Editing a minibinder against methylenetetrahydrofolate reductase

The target is methylenetetrahydrofolate reductase from Bifidobacteriaceae.

Target sequence: IKVDAGATHLISQLFYDNEDFYRFLDKARAAGITVPIEAGIMPVRGAKSVRRMAERNASRIPDRLNTLLNKWGDDIQSLRAAGILYASEQIADLVAHDVDGVHLYSMNHPATTRRIWRNAEPLFRGTQG

Starting binder sequence: QPVEPLTVERTGENEYIATDKKGNVYHLYAPPNTVLFLYDKKHNALIKLEVDKDGKALRATVRR

Predicted complex (target, then binder):
């Protein structure tokens, strides 16, 4: 999932806890990496897929995401709505921390991803042109 | 700013370079069968890339 674009550009592995990204960023900068580092975000699609992806990437599922999965894991409409809000908040936090960029992946769910992106667009414009 | 097309070149597995008409270069990563939405702070650019199941870039656009 993670791709190293060589010396000019780096993209993080997917994460559900922004603190994992900030730790990665801190380590990269301390090691002398100065190229842009962008955050990779994938929307929450379902409880099983989130848990499988977290295991595959050795990434943590934070308590607040686990709460959503436990509450609405069997209610696909509610979980999709909660997942849109969750990813939207992740992006808002990243922009507030001046992230170099955001890669948001639809995978097989482009409608959900478009809604997240629309939520985030005012924040990208508000950071100053 | 209107939506403008990008010229896209595949540079490796899941890797692409997109260029706008001003010559700005964007490095994109997208698995097959996905739509990527990218915010690039350096260029204040909003990019969309559509990739089919074989890794072919179907459409790439930019908006500022």
């Amino acid at each position: 999932i993670k791709v190293d674009a060589g010396a000019t550009h780096l993209i993080s592995q997917l994460f559900y806890d922004n603190e994992d990204f900030y730790r990665f960023l801190d380590k990269a900068r301390a090691a002398g990496i100065t190229v842009p580092i962008e955050a990779g975000i994938m929307p929450v699609r379902g409880a099983k897929s989130v848990r499988r992806m977290a295991e595959r990437n050795a990434s943590r599922i934070p308590d607040r995401l686990n709460t959503l999965l436990n509450k609405w894991g069997d209610d696909i409409q509610s979980l999709r709505a909660a997942g849109i809000l969750y990813a939207s908040e992740q992006i808002a936090d990243l922009v507030a921390h001046d992230v170099d960029g955001v890669h948001l992946y639809s995978m097989n769910h482009p409608a959900t991803t478009r809604r997240i992106w629309r939520n985030a667009e005012p924040l990208f414009r508000g950071t100053q042109g | 700013q209107p939506v403008e097309p990008l010229t896209v070149e595949r540079t490796g597995e899941n890797e692409y370079i997109a260029t706008d008409k001003k010559g700005n270069v964007y490095h994109l990563y997208a698995p097959p069968n996905t739509v990527l939405f990218l915010y690039d702070k350096k260029h204040n650019a909003l990019i969309k890339l559509e990739v089919d199941k074989d890794g072919k870039a179907l459409r790439a656009t930019v908006r500022r």

All structures and outcomes here are computed, so any effect on binding is a prediction that no experiment has checked.

Q: The binder's loop residue Lys41 hydrogen-bonds to the backbone of target Asp98, lies against Asp100 and pairs with its backbone. What does K41E do?

A: It scores far below the starting design, which remains the parent sequence. The variant has no reliable modelled placement on the target. A negative side chain beside these aspartates is probably repelled where the positive lysine was attracted.

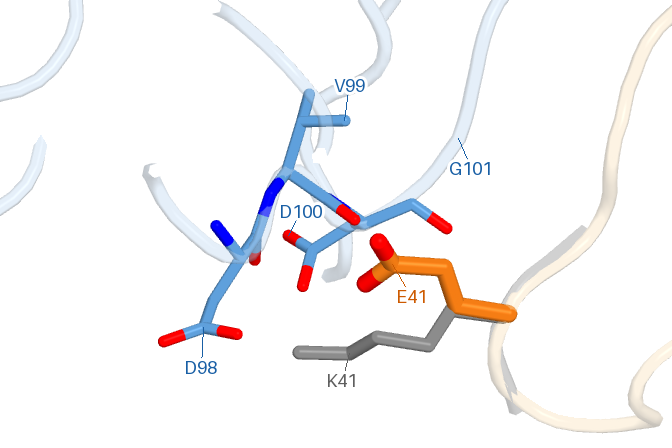
K41E laid onto the earlier design's pose near target Asp98 and Asp100, with the old side chain gray, the new one orange and target residues blue. Each close-up shows one of several predicted models, with close polar atoms joined by dashes; the text follows the consensus of the predictions, so the two can differ.

Q: Leu36, on the binder's fourth strand, rests against target His103 and Tyr105. How does L36F fare?

A: This variant scores far below the parent sequence and is dropped. Phenylalanine touches the same residues, but backbone hydrogen bonds from binder Tyr29 to target His103 and from binder Val35 to target Ser106 disappear. The bulky ring may push the paired strands apart.

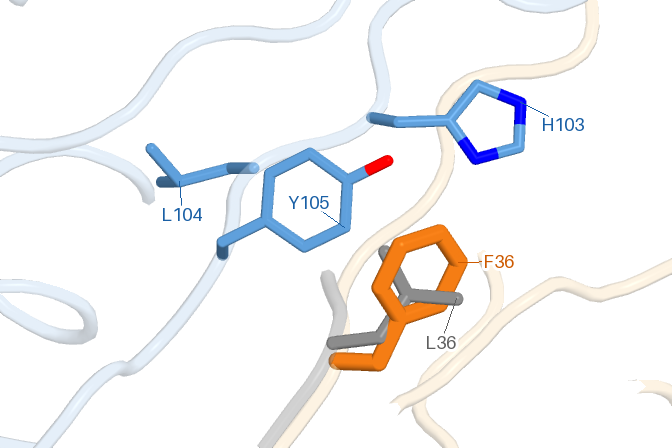
L36F with target His103, Leu104 and Tyr105.

Q: Further along that strand, binder Leu38 leans on target His103. What happens with L38S?

A: It scores above the parent sequence and takes its place. Serine hydrogen-bonds to target His103 and the backbone of Val102, while binder Tyr39 gains contact with target Gly101. A small hydroxyl group seems to suit this spot because it satisfies polar partners that leucine cannot.

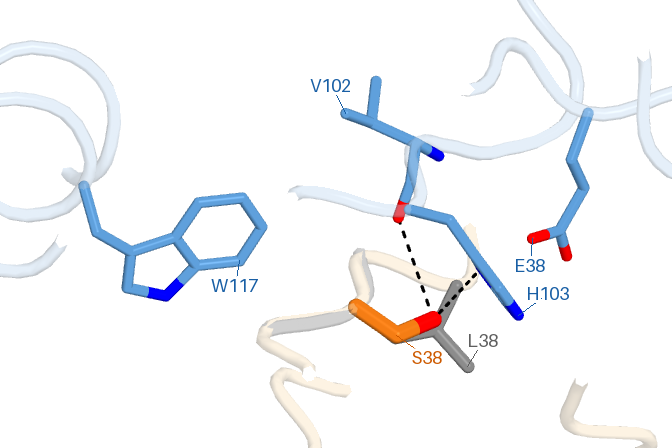
L38S with target Glu38, Val102, His103 and Trp117.

Q: With Ser38 in place, binder Leu36 still sits against target His103 and Tyr105. What comes of L36I?

A: The variant scores below the parent sequence, so leucine stays. Isoleucine keeps Tyr105 but loses His103, and new contacts from binder Thr34 to target Ser106 and binder Ser38 to His103 do not compensate. Branching nearer the backbone probably gives the wrong shape to cover both rings.

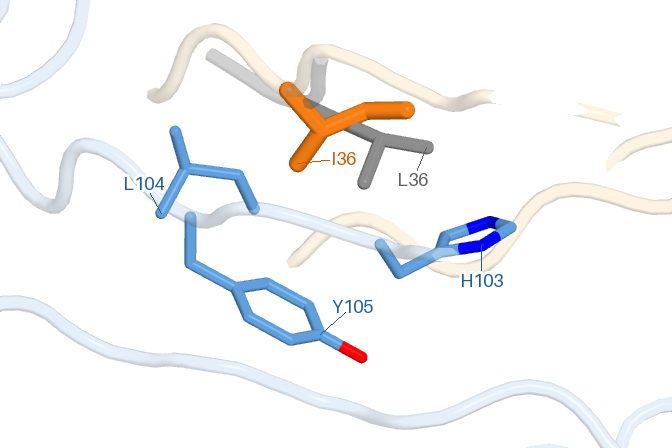
L36I with target His103, Leu104 and Tyr105.

Q: Binder Phe37 pairs its backbone with target Leu104 and presses its ring against Thr113, Arg114 and Trp117 of a target helix. Does F37L change the prediction?

A: It scores about level with the parent sequence and is not kept. Leucine preserves the backbone pairing and the contacts with Thr113 and Trp117, trading Arg114 for packing against Leu104. A hydrophobic side chain apparently serves here without being aromatic.

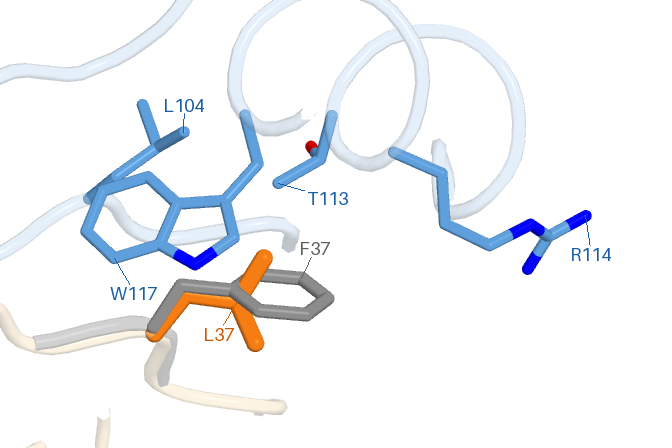
F37L with target Leu104, Thr113, Arg114 and Trp117.

Q: Near the start of the fourth strand, binder Thr34 hydrogen-bonds to the backbone of target Met107. What is the effect of T34E?

A: T34E scores above the parent sequence and is carried forward alongside L38S. Glutamate lies along target Tyr105 and hydrogen-bonds to the backbone at both Ser106 and Met107. Its extra reach likely lets the carboxylate accept bonds from the backbone NH groups of this loop.

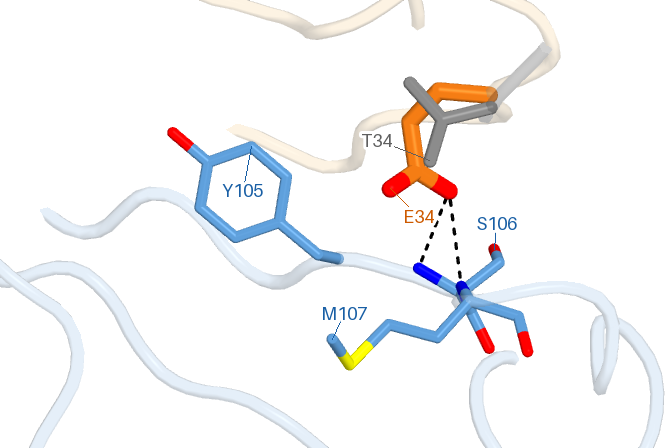
T34E with target Tyr105, Ser106 and Met107.

Q: The parent sequence now carries Glu34 and Ser38, on either side of Leu36 and its contacts with target His103 and Tyr105. How does L36F do in this setting?

A: Again it scores far below, and is discarded. The ring adds target Leu104 to its contacts, and binder Phe37 reaches target Arg114. However, binder Tyr29 and Val35 lose backbone hydrogen bonds to target Tyr105 and Ser106, respectively, and binder Glu34 stops packing against Tyr105. The site still appears too tight for phenylalanine.

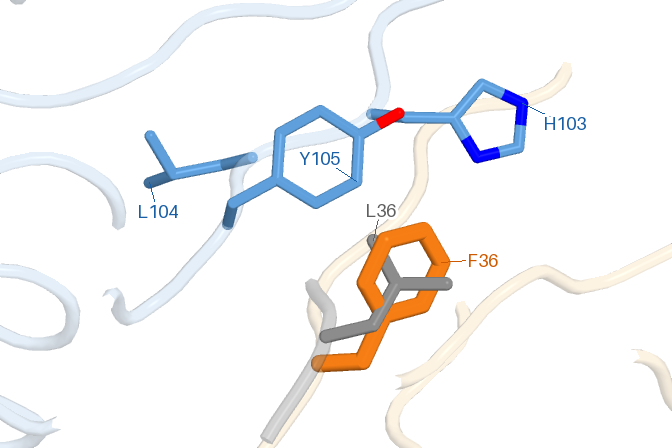
L36F in the binder carrying Glu34 and Ser38, with target His103, Leu104 and Tyr105.

Q: Arg63, on the binder's sixth strand, forms a salt bridge with target Glu121. Where does R63K land?

A: It scores much the same as the parent sequence, which stands. Lysine keeps the salt bridge, though it lies near the like charge of target Arg125, and binder Phe37 touches target Arg114. Either positive side chain seems able to do this job.

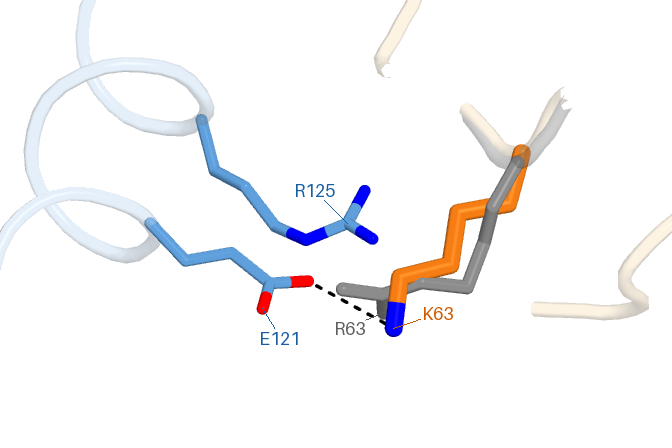
R63K with target Glu121 and Arg125.

Q: Binder Glu34 rests on target Tyr105 and bonds to the backbone of Ser106 and Met107. What follows from E34W?

A: The result scores far below the parent sequence, and glutamate is retained. Tryptophan spreads over target Met42, Tyr105, Ser106 and Met107, and binder Tyr29 now packs against Tyr105, but glutamate's hydrogen bonds are gone. Covering backbone groups without bonding to them probably costs more than the added packing returns.

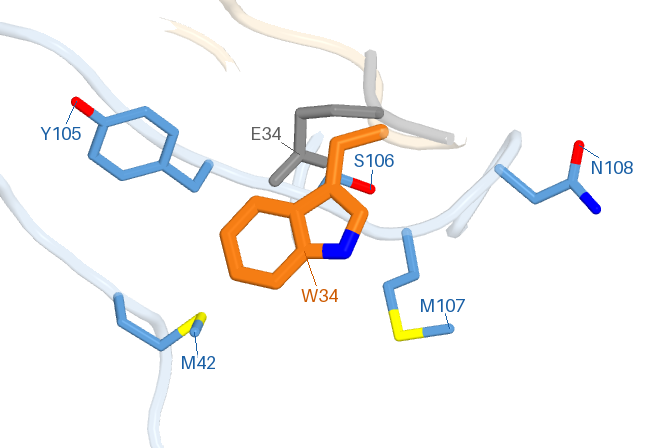
E34W with target Met42, Tyr105, Ser106, Met107 and Asn108.

Q: Binder Tyr39 pairs its backbone with target Val102 and nestles among Gly101, Val102, Trp117 and Phe124. How does the design respond to Y39I?

A: It scores far below the parent sequence and is set aside. Isoleucine keeps all these contacts except Gly101, while binder Lys41 and Leu46 gain packing against target Asp98 and Trp117, respectively. The contacts alone hardly explain so large a drop, though the smaller side chain may fill this aromatic pocket poorly.

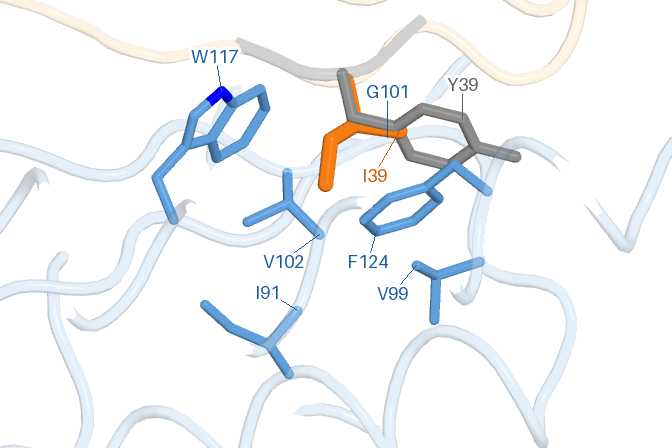
Y39I with target Gly101, Val102, Trp117 and Phe124.

Q: The binder's loop residue Lys42 only grazes target Asp100. What does K42T bring?

A: The variant scores on a par with the parent sequence and is not adopted. Threonine makes no lasting contact with the target, suggesting that the lysine contributes little. Binder Phe37 again touches target Arg114, but this contact turns up with unrelated edits and probably means little.

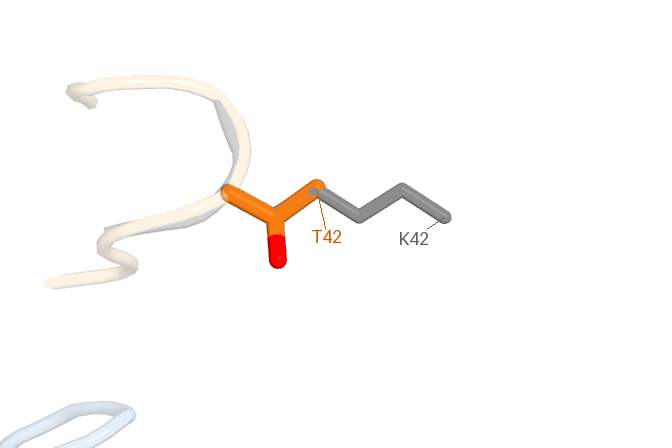
K42T, with no target residue near enough to be drawn.

Q: Next door, binder Lys41 bonds to the backbones of target Asp98 and Asp100 and lies against Asp100. What about K41R?

A: It scores about even with the parent sequence, so lysine remains. Arginine packs against both aspartates, forms a salt bridge with Asp98 and keeps the backbone pairing with Asp100, while binder Tyr39 loses target Gly101. Taken with K41E, this suggests that the charge matters more than which positive residue supplies it.

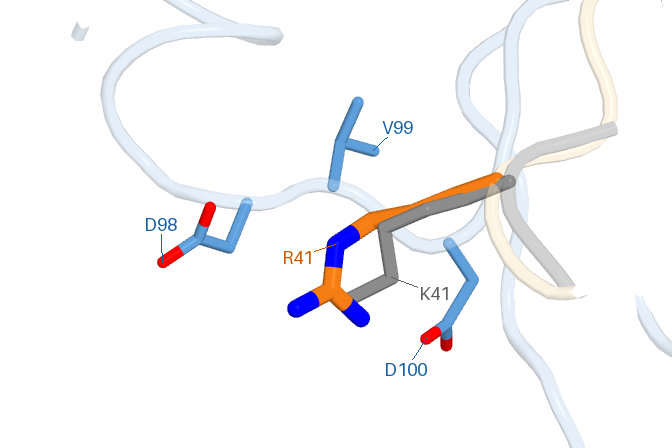
K41R with target Asp98, Val99 and Asp100.

Q: Binder Arg63 still holds its salt bridge to target Glu121. How does R63N compare?

A: It scores roughly the same as the parent sequence and is not carried forward. Asparagine gives up the salt bridge and merely brushes target Arg125. That charge pair therefore seems dispensable, perhaps because water competes for both partners.

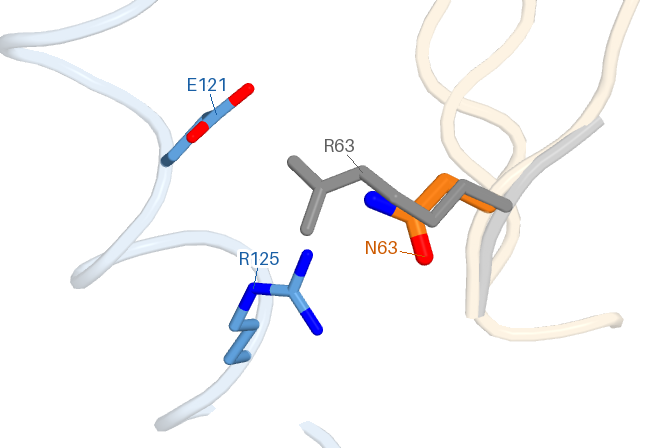
R63N with target Glu121 and Arg125.

Q: Ile17, on the binder's second strand, has no persistent contact with the target. What is predicted for I17V?

A: The variant scores level with the parent sequence, which is kept. Valine likewise stays clear of the target. Both side chains suit a strand, so trimming one carbon away from the interface plausibly changes little.

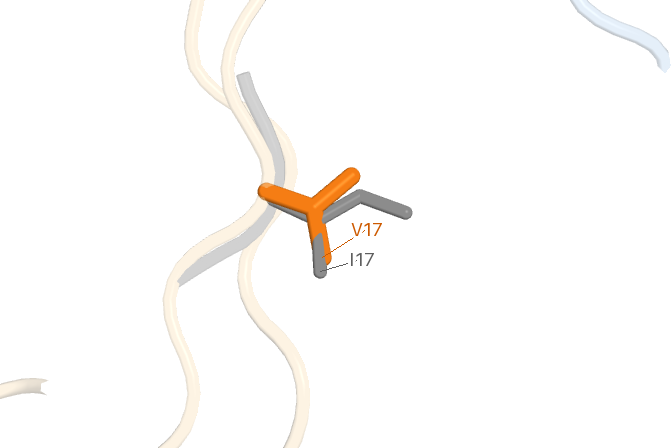
I17V, with no target residue close enough to show.

Q: Binder Leu36 covers target His103 and Tyr105. How does L36M turn out?

A: It scores below the parent sequence and is dropped. Methionine touches the same residues, so the contacts do not account for the difference. Considering phenylalanine and isoleucine too, the site may depend on leucine's particular shape, with hydrophobicity alone being insufficient.

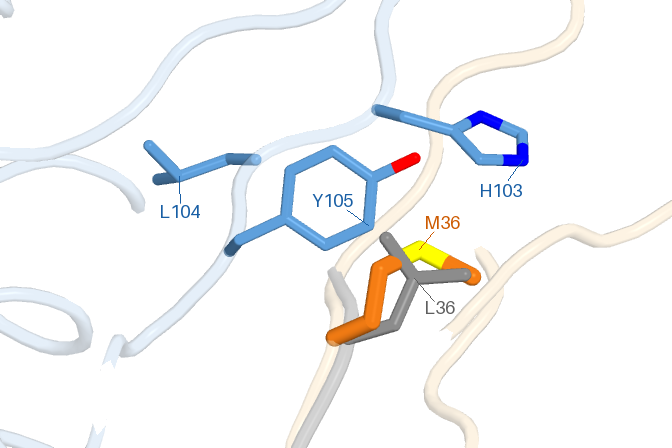
L36M with target His103, Leu104 and Tyr105.

Q: Tyr29, on the binder's third strand, packs against target Asp4 and Ile11, and its backbone hydrogen-bonds to His103 and Tyr105. What does Y29F do?

A: Scoring about the same as the parent sequence, it is not taken up. The ring now touches target His9, Ile11 and His103, and the backbone bonds survive, though binder Tyr39 loses target Gly101. The hydroxyl appears unnecessary.

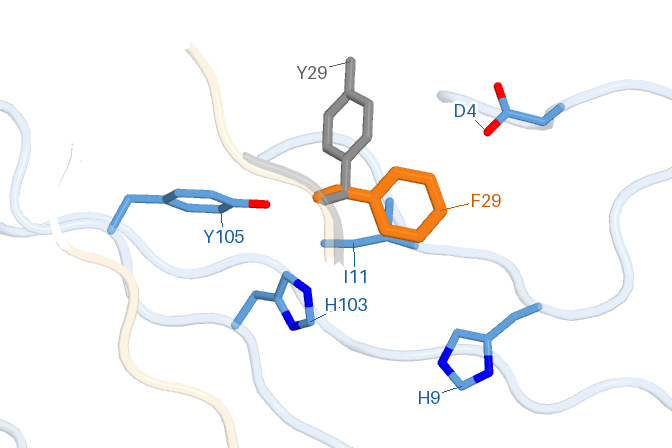
Y29F with target Asp4, His9, Ile11, His103 and Tyr105.

Q: Leu46, on the binder's fifth strand, sits against Glu121 and Phe124 in a target helix. What is the outcome of L46Y?

A: This one scores below the parent sequence, so leucine is kept. Tyrosine retains both contacts and adds hydrogen bonds to the backbone of target Glu121 and Arg125, but binder Tyr39 loses its packing against target Gly101 and Val102. The larger ring may crowd Tyr39 out of its preferred position.

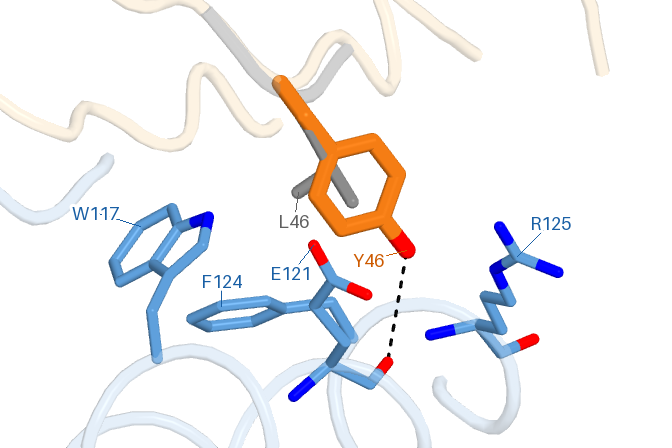
L46Y with target Trp117, Glu121, Phe124 and Arg125.

Q: Binder Glu34 lies along target Tyr105 and bonds to the backbone of Ser106 and Met107. How does E34Y perform?

A: It scores below the parent sequence and is discarded. Tyrosine packs against target Met42, Tyr105, Ser106 and Met107 without making glutamate's hydrogen bonds, and binder Val35 loses a backbone bond to Ser106. As with tryptophan, aromatic bulk seems a poor substitute for well-placed polar bonds.

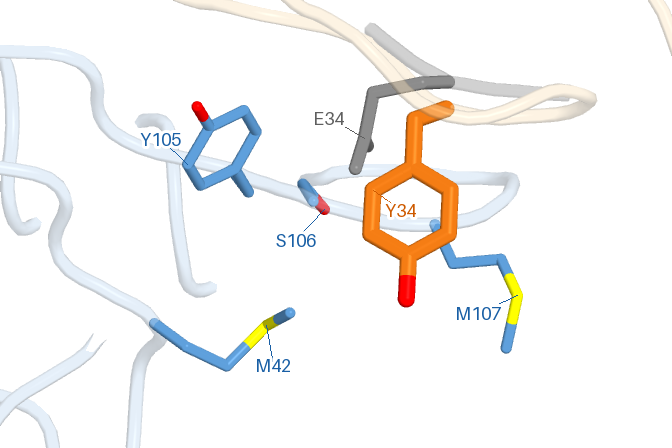
E34Y with target Met42, Tyr105, Ser106 and Met107.

Q: His27, on the binder's third strand, rests against target His9. What happens with H27R?

A: It scores about equal to the parent sequence, which stays unchanged. Arginine keeps the His9 contact and adds a hydrogen bond to target Thr8. Any gain from that bond may be offset by restraining a long, flexible side chain.

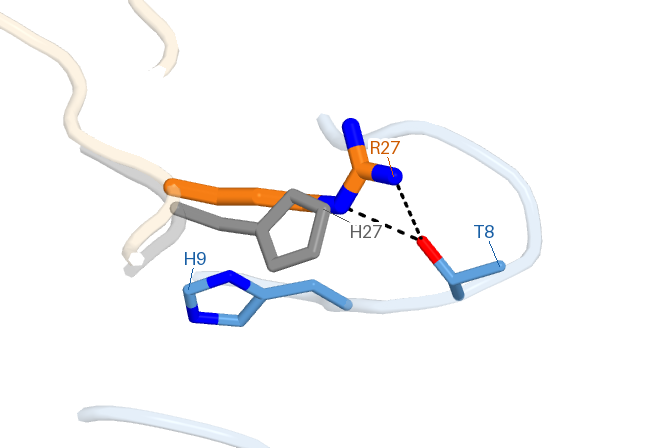
H27R with target Thr8 and His9.

The best design overall carries L38S and T34E. It scores far above the starting design, and its interface is predicted with confidence.

Final binder sequence: QPVEPLTVERTGENEYIATDKKGNVYHLYAPPNEVLFSYDKKHNALIKLEVDKDGKALRATVRR

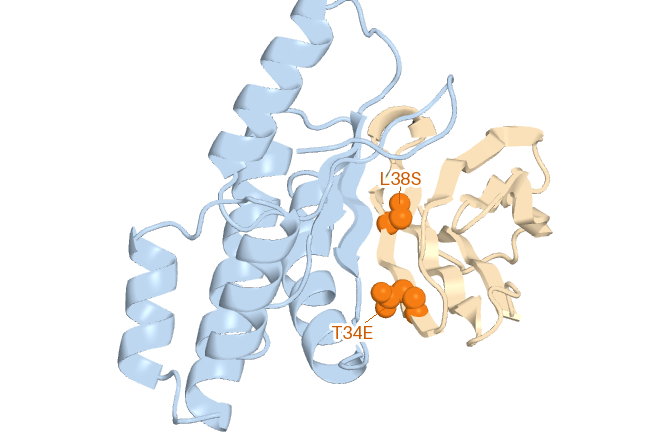
The whole final complex, with the target pale blue, the binder pale orange and the side chains that differ from the start as orange spheres.

The predictions favor a binder strand laid alongside the target's strand, with the backbones of binder Val35, Phe37, Tyr39 and Lys41 pairing with target Ser106, Leu104, Val102 and Asp100. Along the polar side, they favor glutamate at binder position 34 to bond with the backbone of target Ser106 and Met107, and a small serine at 38 to bond with Val102 and His103. Between these, leucine at 36 fits target His103 and Tyr105 best among the residues tried.

Facing the target's helices, the predictions favor a hydrophobic phenylalanine or leucine at binder position 37, a large tyrosine at 39 against target Trp117 and Phe124, and a compact leucine at 46 nearby. Position 41 prefers lysine or arginine beside target Asp98 and Asp100. Binder positions 17, 27, 29, 42 and 63 tolerate the edits tried.

The changes to avoid, by these predictions, are a negative charge at binder position 41, large aromatics at 34, replacing leucine at 36, isoleucine at 39 and tyrosine at 46. Extra contacts are not expected to help binding when they cost backbone hydrogen bonds or disturb a well-seated neighbour.